Designing a minibinder against a Paenibacillus DUF3870 domain-containing protein

The target sequence is: MKLVTFRTKTSQEPLFGLVINEKFVVSFAAIMKKQGTFVDSLESMDRYLHYLPASYDAAKELIYRARKRRAQTKNC

The starting minibinder, 88 residues long, is: MLEKIIEEFKDFNLFRAVINGKPYVIAKRDDRLIVIPLKGGKPYDRFPFPLSAIKKSLRLISPDEIEDEEAPEGEVNVFPNIDIEPLN

The binder's fourth strand pairs with target residues M1 to R7, while a long binder loop follows target K23 to V26 and passes helices carrying K34 and R67. The binder also meets a largely hydrophobic patch running from target M45 to Y56. All structures here, and every shift in binding, are computed predictions that no measurement has confirmed.

1. We begin with R59K and E75K, and the mutant ranks about the same as the start. Binder position 59 hydrogen-bonds to target K23 and V25 through its backbone, which lysine does just as arginine did. E75 only grazes the target, so there is little to lose. We keep neither change.

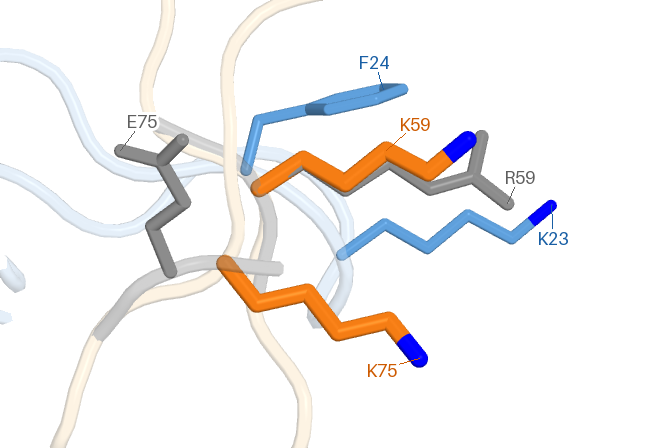
R59K and E75K, shown with target K23 and F24; in close-ups the old side chain is gray, the new one orange and the target's residues blue. The close-ups each come from a single predicted structure, whose polar contacts are dashed; only those that persist from model to model count as bonds in the text.

2. R59E also ranks level with the start, which remains the current lead. The charge reverses, yet the backbone bonds and the contact with target F24 survive. The main chain seems to matter more here than the side chain.

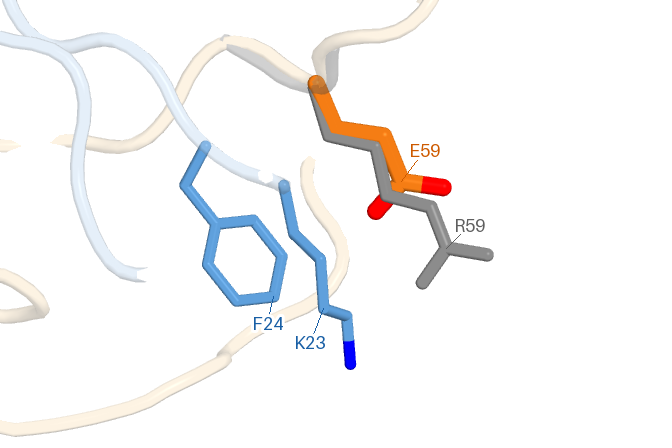
R59E, shown with target K23 and F24.

3. With A71S, the ranking holds steady and the change is set aside. Alanine rests against target F24, whereas the more polar serine finds no lasting partner. That small contact appears dispensable.

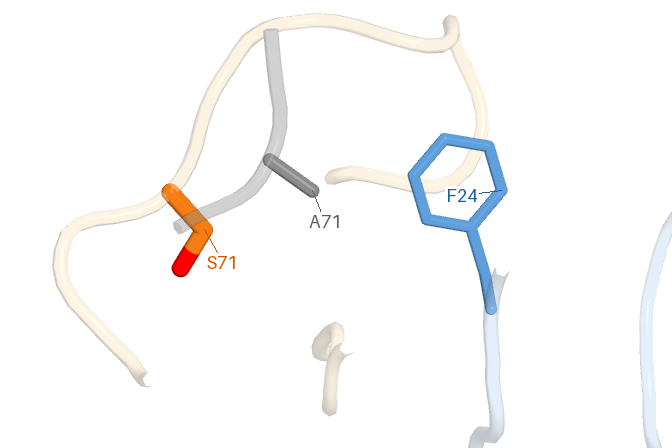
A71S, shown with target F24.

4. D64Q, V78I and I84P together rank far worse, and the mutant cannot be placed reliably on the target. In the current lead, D64 forms a salt bridge with target K34, V78 touches target V4, and I84 pairs with the backbone of target M1. Glutamine lacks the charge and proline lacks a backbone NH, so either is a plausible culprit.

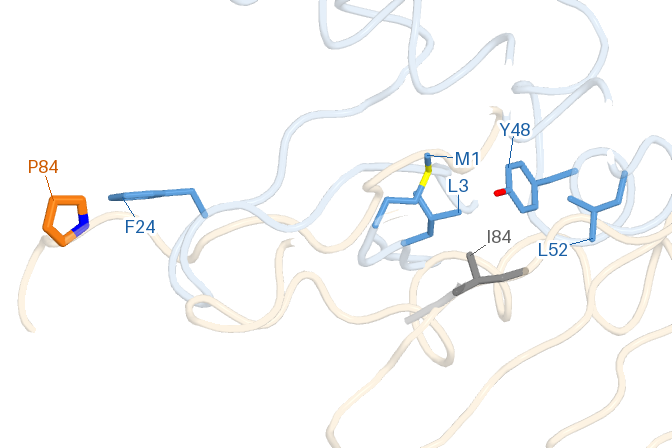
I84P laid onto the earlier design's pose, with target M1, L3, F24, Y48 and L52.

5. P80N ranks better and becomes the current lead. The backbone bond to target T5 stays, and asparagine adds contact with target M45. That contact may help, as may relieving the strand of a rigid proline. Elsewhere, binder K56 gains a salt bridge to target E22.

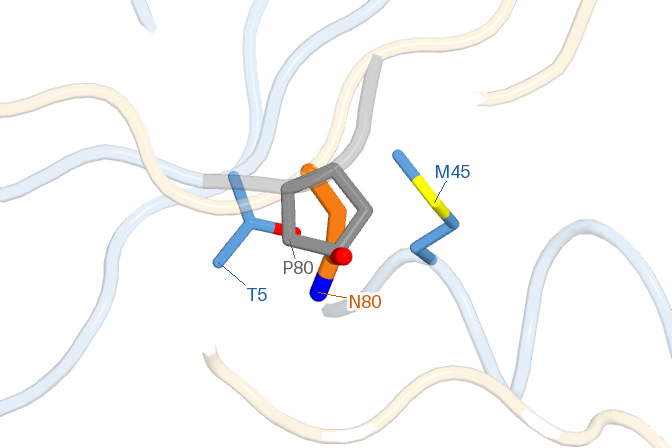
P80N, shown with target T5 and M45.

6. Next come A71V, V76M and I82L, which rank worse. Each keeps its hydrophobic partners, and L82 even reaches target Y48. The K56 salt bridge and some loop packing disappear, so perhaps the new shapes unsettle the loop, but we cannot blame any one change.

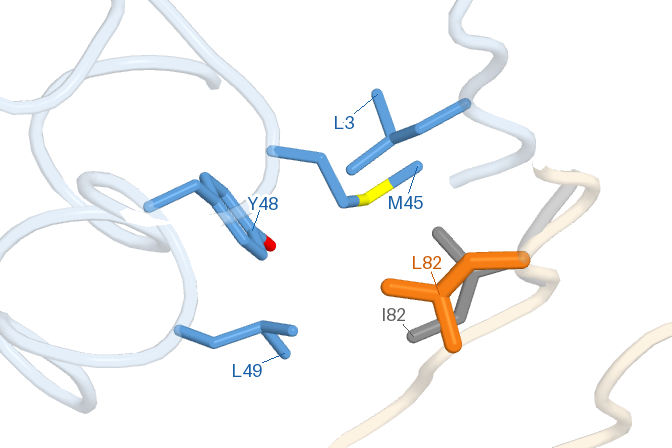
I82L, shown with target L3, M45, Y48 and L49.

7. I61A with P63E ranks much like the current lead, which stays. Alanine keeps the backbone bond to target V25 but gives up packing against target F24 and V26. Glutamate trades proline's contacts with target V26 and A30 for a salt bridge to target R69. Gains and losses may cancel.

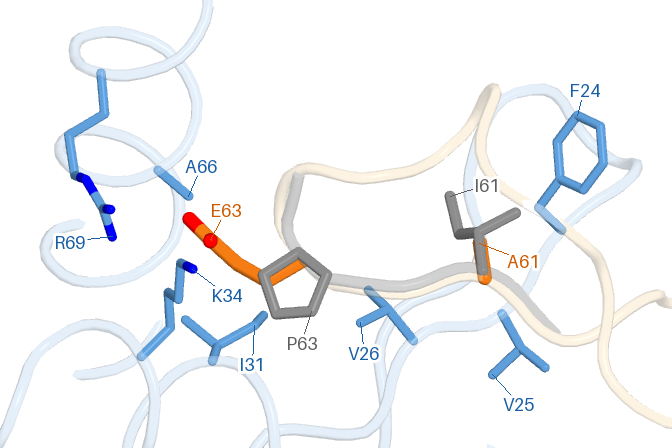
P63E and I61A, shown with target F24, V25, V26, I31, K34, A66 and R69.

8. The mutant carrying V76F and E85R ranks worse. Valine sits against target F6 and V25, while the bulkier phenylalanine leaves F6 for target T8. Arginine loses the hydrogen bonds that E85 makes to target Y56 and the M1 backbone. Either loss could explain the drop.

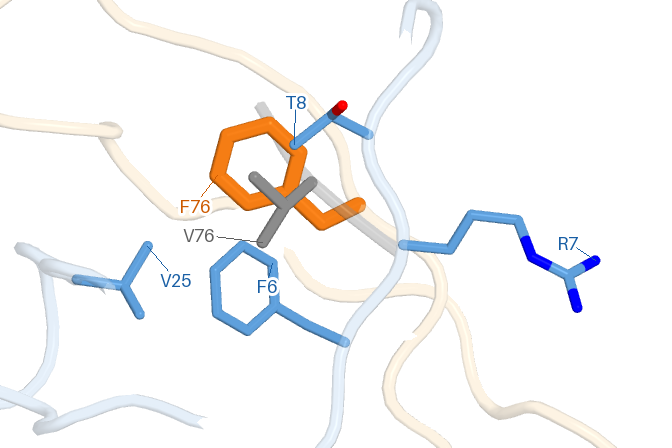
V76F, shown with target F6, R7, T8 and V25.

9. F15Y and E69P rank better, giving us a new lead. Tyrosine covers target L52, P53 and Y56 as phenylalanine did. Proline gives up a hydrogen bond to target N21 but stays against target F24, which binder P72 now touches too. A stiffer loop might be the benefit, although the two changes are not separated.

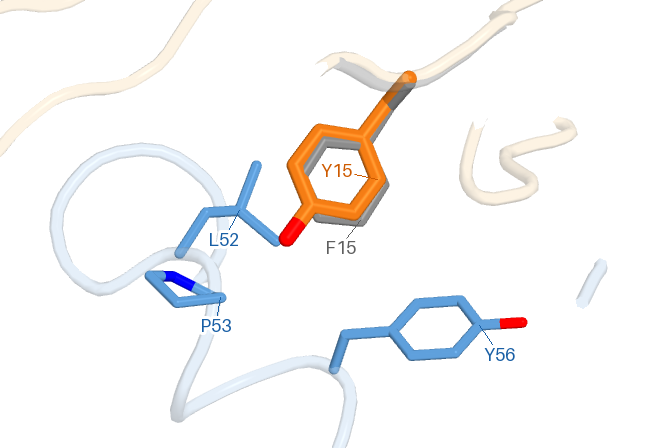
F15Y, shown with target L52, P53 and Y56.

10. On its own, I61E ranks worse. The backbone bond and the contact with target F24 remain, but packing against target V26 goes. Alanine also lost that packing and was tolerated alongside P63E, so the likelier problem is a charge placed on a hydrophobic surface.

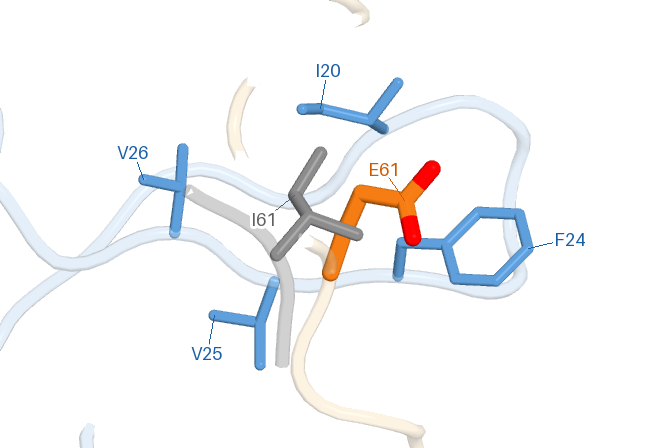
I61E, shown with target I20, F24, V25 and V26.

11. I82M leaves the ranking essentially unchanged and is not kept. Methionine holds the backbone bond to target L3 and the contact with target M45, exchanging packing against L3 for target Y48 and L49. It looks like an even trade between hydrophobic neighbors.

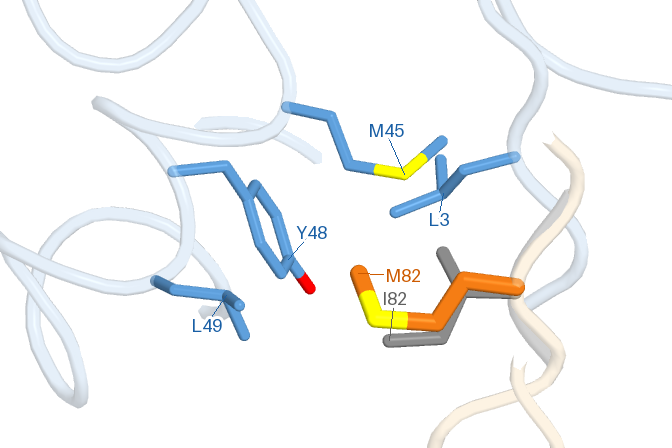
I82M, shown with target L3, M45, Y48 and L49.

12. Y15I with F79W ranks far worse. Isoleucine reaches only target L52, where the tyrosine ring also spanned target P53 and Y56. Tryptophan retains phenylalanine's contacts with target T5, F6 and R7. The lost ring at 15 is the more visible explanation, though extra bulk at 79 could contribute.

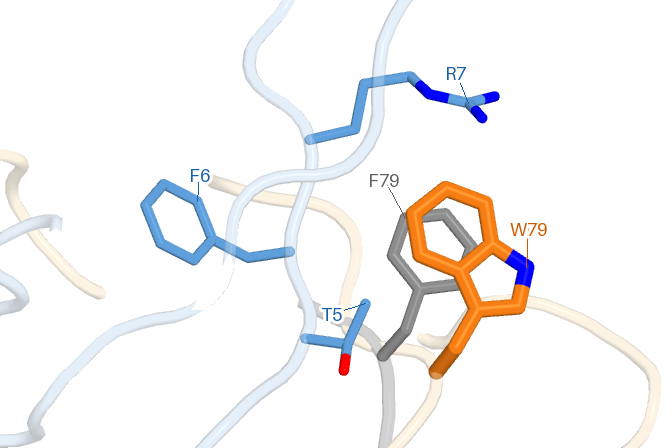
F79W, shown with target T5, F6 and R7.

13. P69E and N80P restore two starting residues, and the result ranks far worse. Glutamate only brushes target F24, where proline sat against it, and position 80 loses target M45. This fits the earlier gain from N80, without telling us how much position 69 adds.

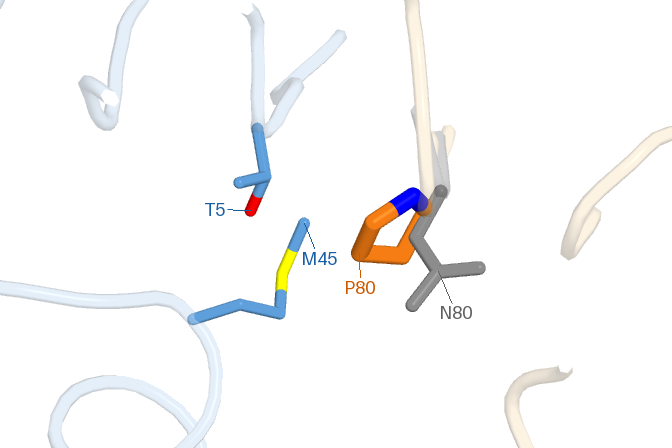
N80P, shown with target T5 and M45.

14. Combining R59E, N81I and I82M ranks better, and all three enter the current lead. E59 keeps its backbone bonds, and M82 again reaches target Y48 and L49. N81 had only fleeting contacts, whereas isoleucine, which favors strands, lies against target K2. R59E and I82M were each neutral in earlier leads, which points toward N81I, but the combination may be what matters.

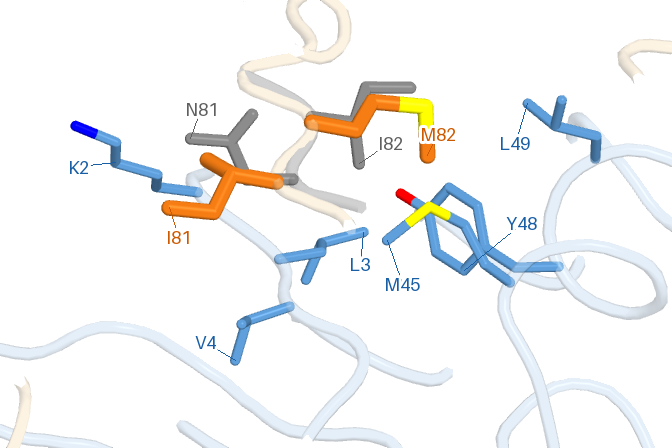
I82M and N81I, shown with target K2, L3, V4, M45, Y48 and L49.

15. The trio N13D, E59D and P69E ranks worse. Position 13 stays marginal, and D59 keeps the backbone bonds. E69 regains its hydrogen bond to target N21, but binder P72 leaves target F24 and binder I66 leaves target I31. Losing the proline may loosen this loop, though the aspartates could share the blame.

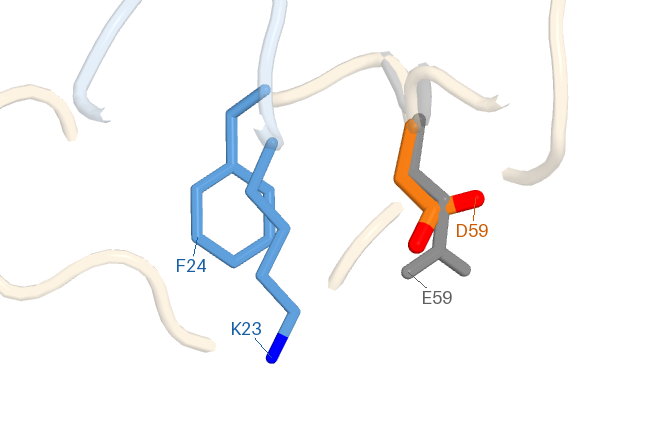
E59D, shown with target K23 and F24.

16. For K28R with E67K, the ranking is far worse. Arginine keeps the hydrogen bond to the backbone of target H50 but drops the one to target L52. Binder E67 had formed a salt bridge with target R67 and lain against target R70; lysine makes no stable contact. Repulsion from those arginines is a reasonable suspicion, though E67K is not tested alone.

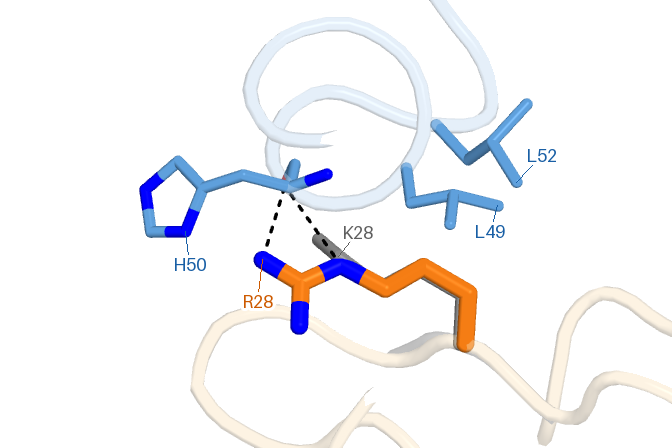
K28R, shown with target L49, H50 and L52.

17. F79M and E85L rank far worse, with no trustworthy binding geometry predicted. In the current lead, the F79 ring lies along target T5 to R7, and E85 hydrogen-bonds to target M1 and Y56. Methionine offers no ring and leucine no polar side chain, so both ends of the strand may be weakened.

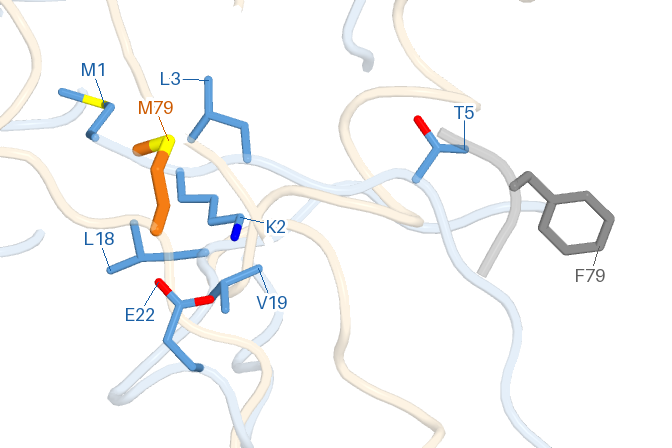
F79M laid onto the earlier design's pose, with target M1, K2, L3, T5, L18, V19 and E22.

The best design overall is mutant 14, which ranks far better than the start and has a confidently predicted interface. It carries F15Y, R59E, E69P, P80N, N81I and I82M.

Its sequence is: MLEKIIEEFKDFNLYRAVINGKPYVIAKRDDRLIVIPLKGGKPYDRFPFPLSAIKKSLELISPDEIEDPEAPEGEVNVFNIMDIEPLN

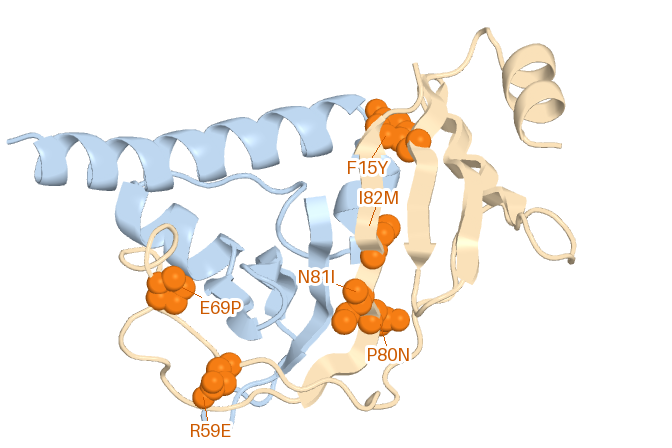
The whole final complex, with the target pale blue, the binder pale orange and side chains that differ from the start as orange spheres.

So what does this target want? The predictions favor a binder strand, positions 77 to 84, paired with target M1 to R7. Along it they favor phenylalanine at 79, asparagine over proline at 80, and hydrophobic side chains at 81 and 82, with either isoleucine or methionine serving at 82. Just beyond it, glutamate at 85 supplies hydrogen bonds.

In the binder's long loop, position 59 works through its backbone and accepts either charge. The favored designs keep a nonpolar residue at 61, proline at 69 against target F24, a compact valine at 76, and acids at 64 and 67 facing target K34 and R67. Near target H50 to P53, they keep an aromatic ring at binder 15 and lysine at 28.

The predictions argue against glutamate at 61 and proline at 80. With less certainty, since these changes came in groups, they also discourage proline at 84, larger residues at 76, a positive charge at 67, and losing the ring at 15 or the glutamate at 85.